Side-chain requirements of a minibinder against a bacterial AbfB domain-containing protein

The target was a bacterial AbfB domain-containing protein with the sequence MYISFQSFNFTELFIRHANFVGELTSVVSDLDKNDASFKIERGLGDTKLVSFRSLNFNSYYLRHQNFEIKLHENVGERFGGHEPDNQFLADATFIWRPGNADSTASSFESLNFPGRYIRHRNLHLYLESGDDDLFRKDSTFRIVPGFAQPTSPIIG

The starting minibinder had the sequence MEYFNFIELFEDVGEINEKDDFIKDPDLTLEEIKEKIKEKAKKKSKAIKKLILTLLKIYLKEEEEKQ

Backbone model:
């Protein structure tokens, strides 16, 4: 099941990756639709939590790095889990919470940096903390049906 | 502080779709499905119930598109 993340306060804009960087953009082209589609999975660093697999870079996950949101490959997966990158696994794992601005929406707190959330700022995504209304809105997203889904397997 | 436990959330969604036929019943209305989900879901948070319903709607839309 692939989903997309609508911004709570910029309702025409969605989380996507662009050149492996997390951004908030409109979704128009087929490329945009693929870039904005993610699968919510058991957290790579904690199976009670979540990680976000990319549809079109299917071994890649959203992760924080230097408090920016990036799309990077889980290289440990290539070796059948025998050579895990524990830093990557933790960086790609988020606590799925009721939205900071609206409890019927969602916010995503970092597993390894408590109090920091995925938030947009200047149309880029960061891992930041805050306690004002703007931060609460910027860190709140609505889960919607993915703009793209895997191709139908039977017909080819 | 409240969070959505992934294991519990998707077990609840899967159990509703696999073991409980009321979502697969073509004679049930959306309101009847919502009420059955509320009864089956032991989590009482409004946020969790809304999220489960959202995920089920996404799942059902995906199943329709496979047709």

All structures and binding changes described here were computed predictions, not experimental observations.

The first step introduced M1Q+Y3Q+Y59V. The binder's Met1 had packed against target Arg97 and hydrogen-bonded to it through the backbone, its Tyr3 had rested on target Leu49 and Ile95, and its Tyr59 had grazed target Met1. Predicted affinity improved greatly over the starting design, and the variant became the template. Gln1 kept the Arg97 contacts and added a hydrogen bond to target Tyr117, Gln3 lay on target Ile95 and Arg97, and Val59 packed against target Met1. The backbones of binder Asn17 and Lys19 also bonded to target Arg42 and Lys39, respectively. Removing the bulky tyrosines may have allowed closer seating, although no mutation could be credited individually.

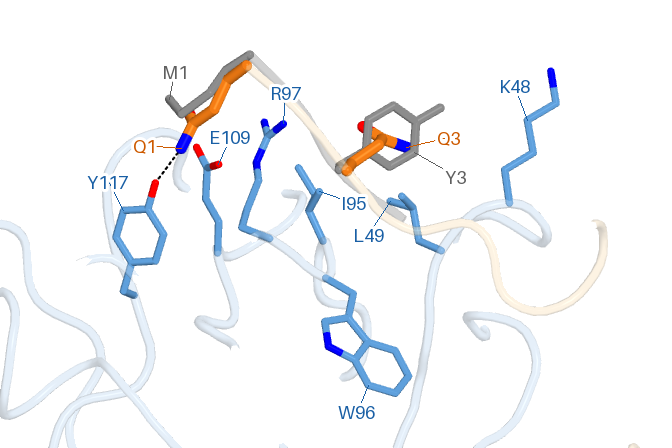
Y3Q and M1Q near target Ile95, Arg97 and Tyr117, with old side chains in gray, new ones in orange and target residues in blue. The close-ups each come from a single predicted structure, whose polar contacts are dashed; some don't hold up in repeat predictions, and the text doesn't count them.

The second step made F4I, replacing a binder ring that packed on target Trp96 beside a backbone-to-backbone hydrogen bond with that residue. Introducing F4I was predicted to lower binding sharply. Ile4 retained both interactions, but binder Gln3, Leu55 and Val59 lost contact with target Arg97, Trp96 and Met1, respectively. A flat aromatic ring probably suited this site better than a branched aliphatic side chain.

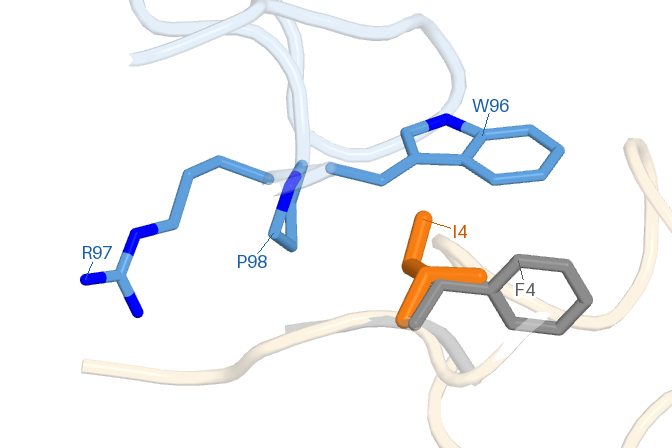
F4I beside target Trp96, Arg97 and Pro98.

Q3E+A47P+L55I altered binder Gln3, which touched target Ile95 and Arg97, Ala47, which touched Pro98 and Ser103, and Leu55, which touched Met1 and Trp96. With these mutations in the binder, modelled affinity fell. Pro47 and Ile55 kept their predecessors' partners, while Glu3 lost Arg97. Proline lacks a backbone amide hydrogen and might have disturbed the third helix, but the cause was not isolated.

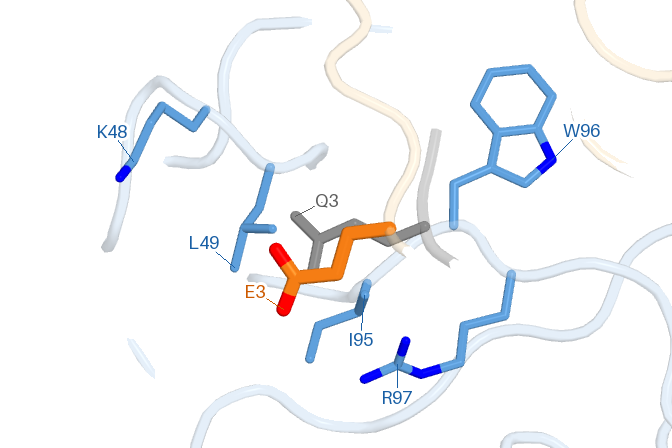
Q3E near target Leu49, Ile95 and Arg97.

In F6Q+K50F+I58Q, the binder residues replaced were Phe6, packed on target Met1, Ile40 and Val50, Lys50, lying against Thr104, and Ile58, packed on Met1 and Pro145. The variant's computed affinity appeared far lower than the template's. No reliable complex emerged. Placing polar glutamines against two largely hydrophobic patches was a plausible cause.

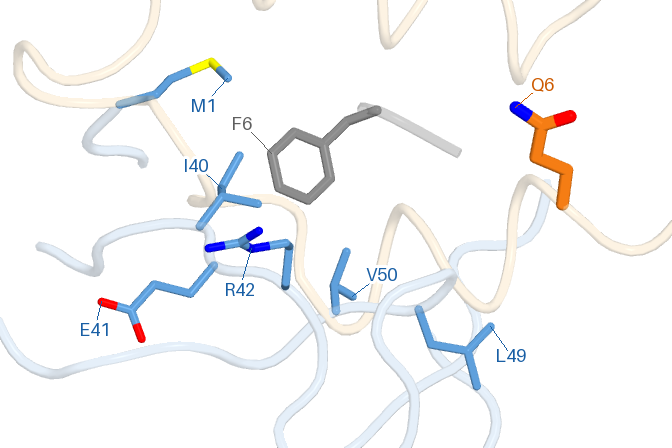
F6Q, superposed on the template's pose, near target Met1, Ile40 and Val50.

The fifth step combined F4H+F6Y+K19I, affecting the binder's Phe4 on target Trp96, its Phe6 on the patch around target Ile40, and its Lys19, whose backbone bonded to target Lys39. In this variant, the binder's predicted hold was much weaker, and it could not be positioned with confidence. Histidine and tyrosine preserved aromaticity but added polar atoms, which these sites may have tolerated poorly; K19I could also have contributed.

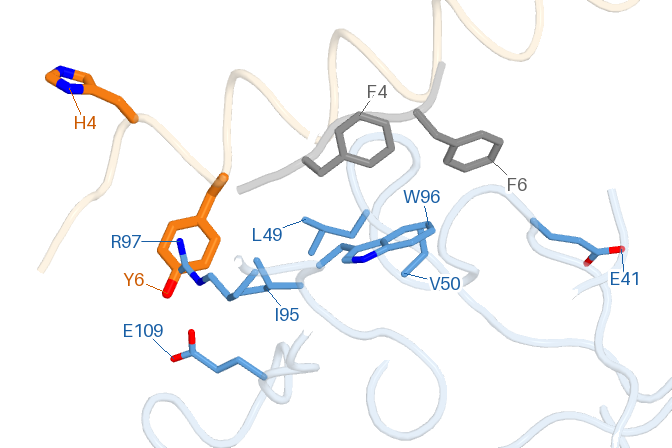
F6Y and F4H, overlaid on the template's pose, near target Val50, Ile95 and Trp96.

I7V+I16K+K19W changed binder Ile7, which packed on target Arg42, Ile16, which only brushed it, and again Lys19, beside target Lys39. The prediction put binding far down, and left the arrangement of the complex uncertain. Valine offered less packing surface and Lys16 brought positive charge near Arg42, either of which might have mattered, as might the bulk of Trp19.

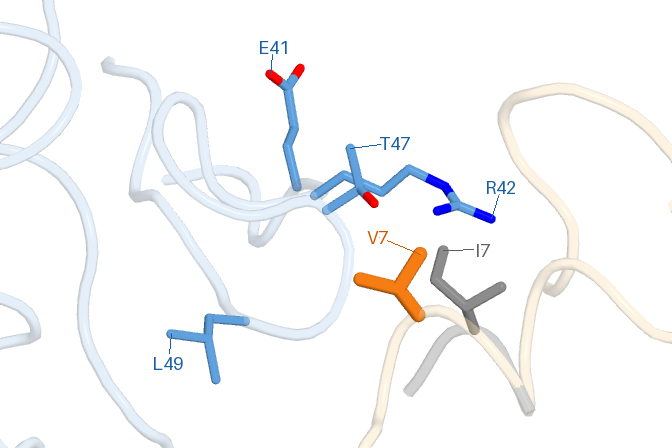
I7V near target Glu41, Arg42 and Thr47.

The seventh step, D21E, lengthened a binder aspartate that formed a salt bridge with target Lys39. Predicted affinity was essentially retained, and the template was left unchanged. Glu21 made only marginal contact with Lys39, suggesting that the salt bridge had contributed little, as is common for ion pairs exposed to water.

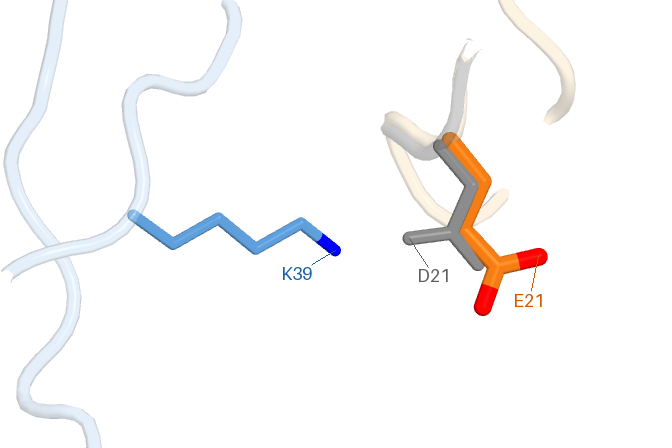
D21E beside target Lys39.

L55V shortened a residue of the binder's third helix that packed on target Met1 and Trp96. Its introduction was predicted to raise binding, and the variant became the template. Val55 kept both partners, while binder Phe6, Ile48 and Ile58 gained contacts with target Trp96, Pro98 and Val144, respectively. Some packing was lost, including that of binder Leu51 on Trp96, but the smaller side chain may have let the helix settle more favorably.

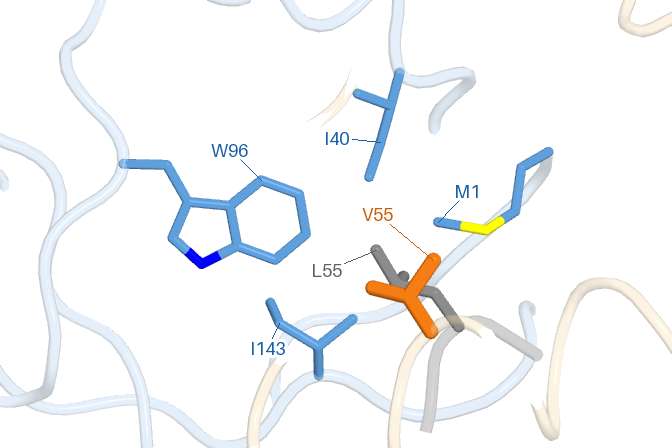
L55V near target Met1, Ile40 and Trp96.

The ninth step applied F4I to this new template, in which binder Phe4 still packed and hydrogen-bonded with target Trp96. With isoleucine in place, computed affinity fell, though less steeply than before. Ile4 again kept the local interactions, but binder Phe6 shifted from target Met1 and Trp96 toward Glu41, Arg42 and Lys48. The Phe4 ring may therefore have helped to position its neighbors.

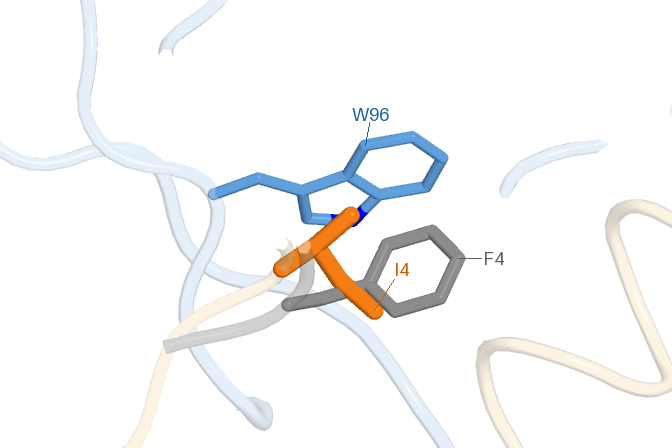
F4I beside target Trp96.

F4M+N17Q+E62W replaced binder Phe4 on target Trp96, Asn17, whose backbone bonded to target Arg42, and Glu62, which packed on target Met1 and hydrogen-bonded to the backbone of target Tyr2. The variant's modelled affinity was far below the template's, and no trustworthy pose was obtained. Losing the Phe4 ring was a likely factor given the earlier steps, and tryptophan could not accept a hydrogen bond as glutamate could.

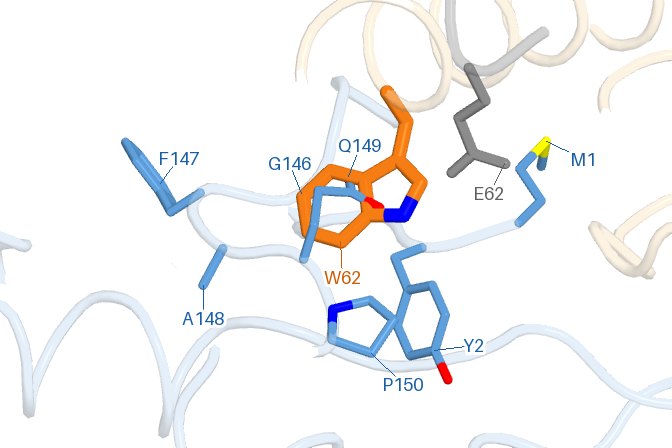
E62W, superposed on the template's pose, near target Met1, Tyr2 and Gln149.

In the eleventh step, E18A+K50E+K61I altered binder Glu18 and Lys61, which lightly touched target Arg42 and Pro145, respectively, and Lys50, which lay on target Thr104. The binder's predicted hold was much weaker, with no dependable placement on the target. Such modest contacts did not explain the loss; the altered charges might have affected the binder's own fold.

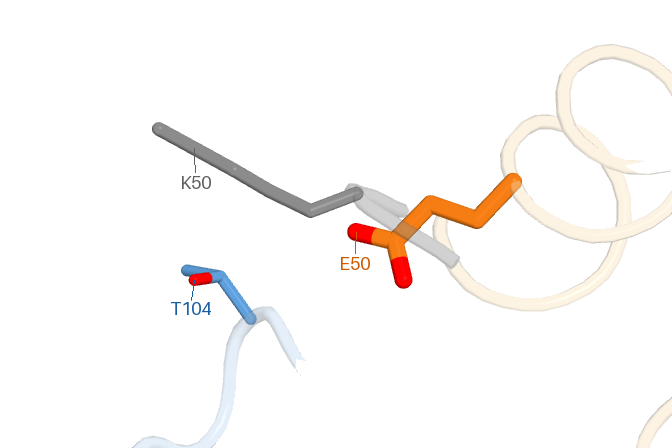
K50E, overlaid on the template's pose, beside target Thr104.

The next step was D20K+I58W+E62M. Binder Asp20 had packed on target Glu41 and Arg42, forming a salt bridge and a hydrogen bond with the latter despite the like charge of Glu41. Binder Ile58 had covered target Met1, Val144 and Pro145, and Glu62 had engaged target Met1 and Tyr2. Binding was predicted to be sharply down, and the complex was not confidently modelled. Charge reversal beside Arg42, crowding by tryptophan and loss of the Glu62 carboxylate were all possible causes.

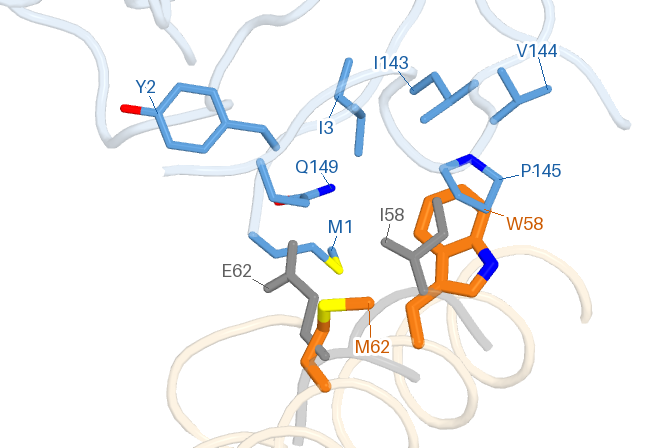
I58W and E62M near target Met1, Tyr2, Val144 and Pro145.

D21E was then made in the Val55 template, where binder Asp21 still paired with target Lys39. Computed affinity stayed about level, and the mutation was not adopted at this step. Glu21 again scarcely reached the lysine, reinforcing the inference that this salt bridge was dispensable.

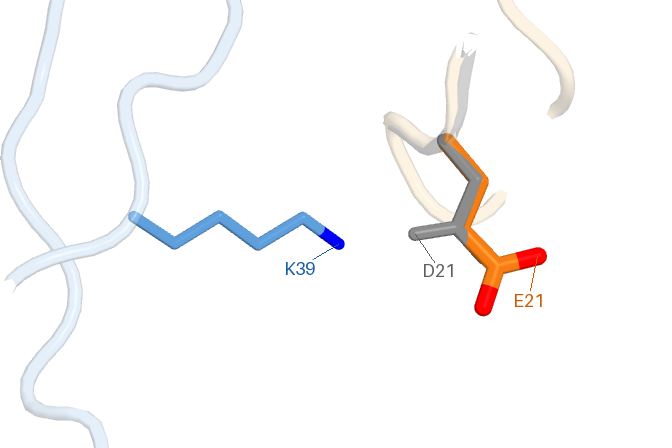
D21E next to target Lys39.

The fourteenth step introduced E2L+F6L+L51V. Binder Glu2 had packed on target Pro98 and bonded to Arg97 through its backbone, Phe6 had spanned target Met1, Ile40, Val50 and Trp96, and Leu51 had touched Pro98. The combination was predicted to lower binding markedly. Leu2 kept the contacts of Glu2 and Val51 moved to Trp96, but Leu6 reached only target Ile40 and Glu41. Leucine seemed too small to fill the Phe6 site, although the other mutations may have shared responsibility.

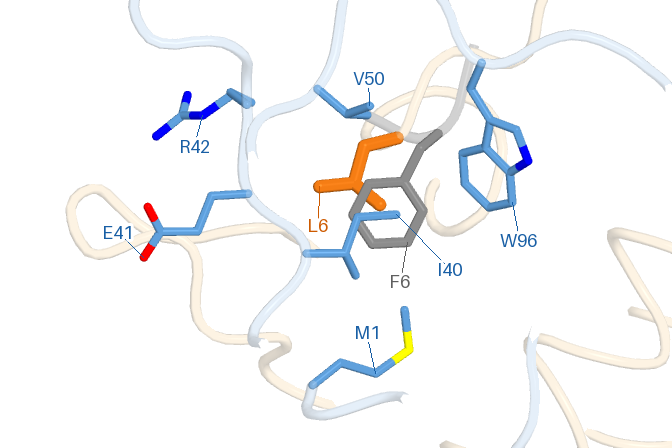
F6L near target Met1, Ile40, Val50 and Trp96.

E2Y changed only binder Glu2, next to target Arg97 and Pro98. With tyrosine there, modelled affinity fell steeply. Tyr2 preserved the backbone bond and packing, so its own contacts did not explain the result. Elsewhere, binder Gln1, Phe6 and Ile48 lost target Tyr117, Met1 and Pro98, respectively. A negative charge near Arg97 may have been useful, which would also fit the E2L-containing variant, although Glu2 had shown no salt bridge.

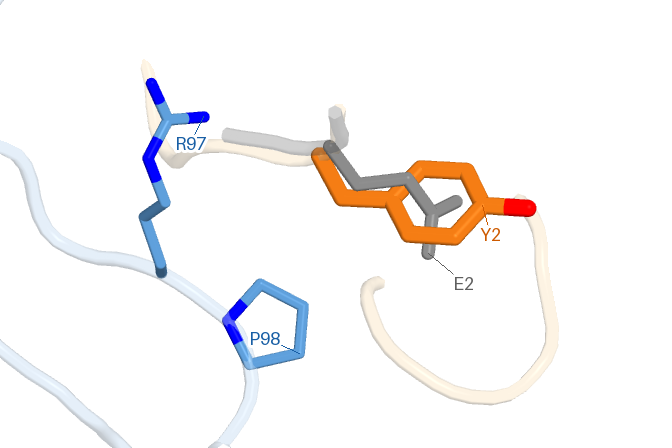
E2Y beside target Arg97 and Pro98.

Q1L+D21E+L51I replaced binder Gln1, which engaged target Arg97 and Tyr117, Asp21, paired with target Lys39, and Leu51, on target Pro98. The variant's predicted affinity was higher than the template's, and all three mutations were carried forward. Leu1 kept the Arg97 interactions but gave up the Tyr117 hydrogen bond, and Glu21 had little contact with Lys39. Ile51 bridged target Trp96 and Pro98, while binder Ile58 and Lys61 gained packing on target Ile143 and Pro145, respectively. Since D21E alone had been neutral, the gain probably came from better nonpolar packing by Leu1, Ile51 or both.

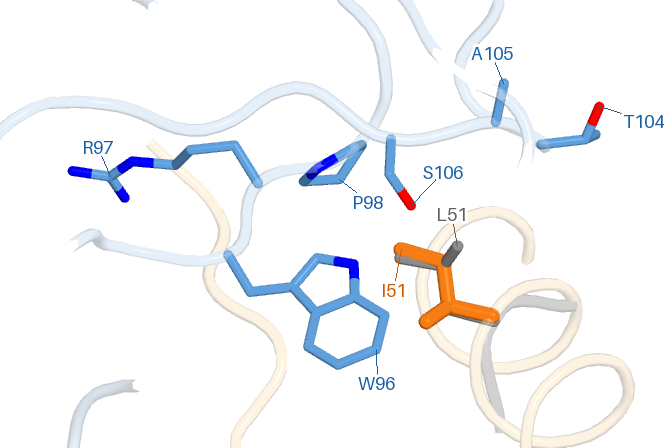
L51I near target Trp96, Pro98 and Thr104.

The seventeenth step, N5Y+I16A+V55F, altered binder Asn5 and Ile16, which just reached target Lys48 and Arg42, respectively, and Val55, packed on target Met1 and Trp96. The binder's computed hold was much weaker, and its position could not be established. Phenylalanine may have overfilled a site where valine had outperformed leucine, though the other mutations were not tested separately.

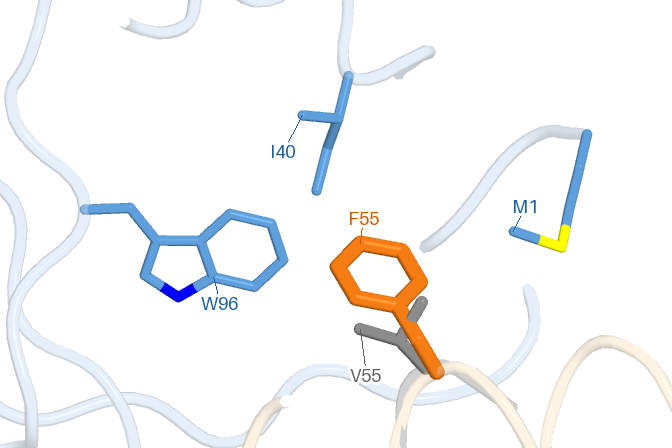
V55F near target Met1, Ile40 and Trp96.

The best design overall was thus the product of the sixteenth step, carrying M1L+Y3Q+D21E+L51I+L55V+Y59V relative to the start. Its interface was confidently modelled, and it was predicted to bind far better than the starting design. Its sequence was LEQFNFIELFEDVGEINEKDEFIKDPDLTLEEIKEKIKEKAKKKSKAIKKIILTVLKIVLKEEEEKQ

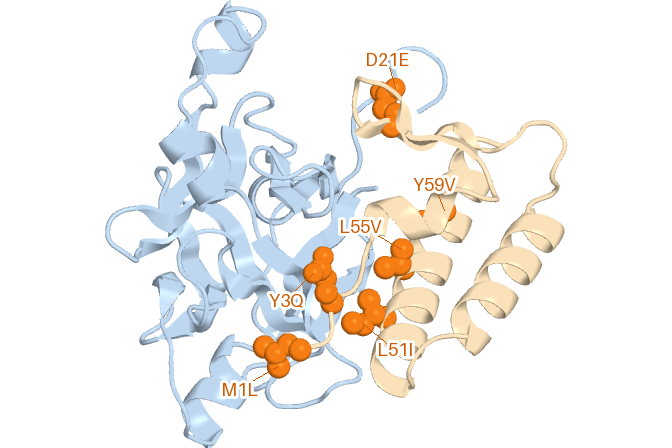
The whole final complex, with the target in pale blue, the binder in pale orange and side chains differing from the start as orange spheres.

Overall, the predictions favored a binder that covered the target's hydrophobic surface around Met1, Ile40, Val50, Trp96, Pro98 and Ile143 to Pro145. Binder position 4 called for phenylalanine against Trp96, and position 6 appeared to need it too, although it was changed only in combinations. The third helix did best with compact aliphatic side chains: valine at position 55, supported by a single mutation, together with Ile51, Ile58 and Val59.

Around this core, the favored design kept Glu2 near target Arg97, Asp20 against target Arg42 and Glu62 at the backbone of target Tyr2, with only Glu2 tested alone. Backbone hydrogen bonds to target Lys39, Arg42, Trp96 and Arg97 also persisted, whereas the Lys39 salt bridge and the Tyr117 hydrogen bond seemed expendable. The predictions argued most directly against isoleucine at binder position 4 and tyrosine at position 2. More tentatively, they disfavored polar or smaller replacements for Phe6, large aromatics at positions 55 and 58, and positive charge facing the target's Arg42.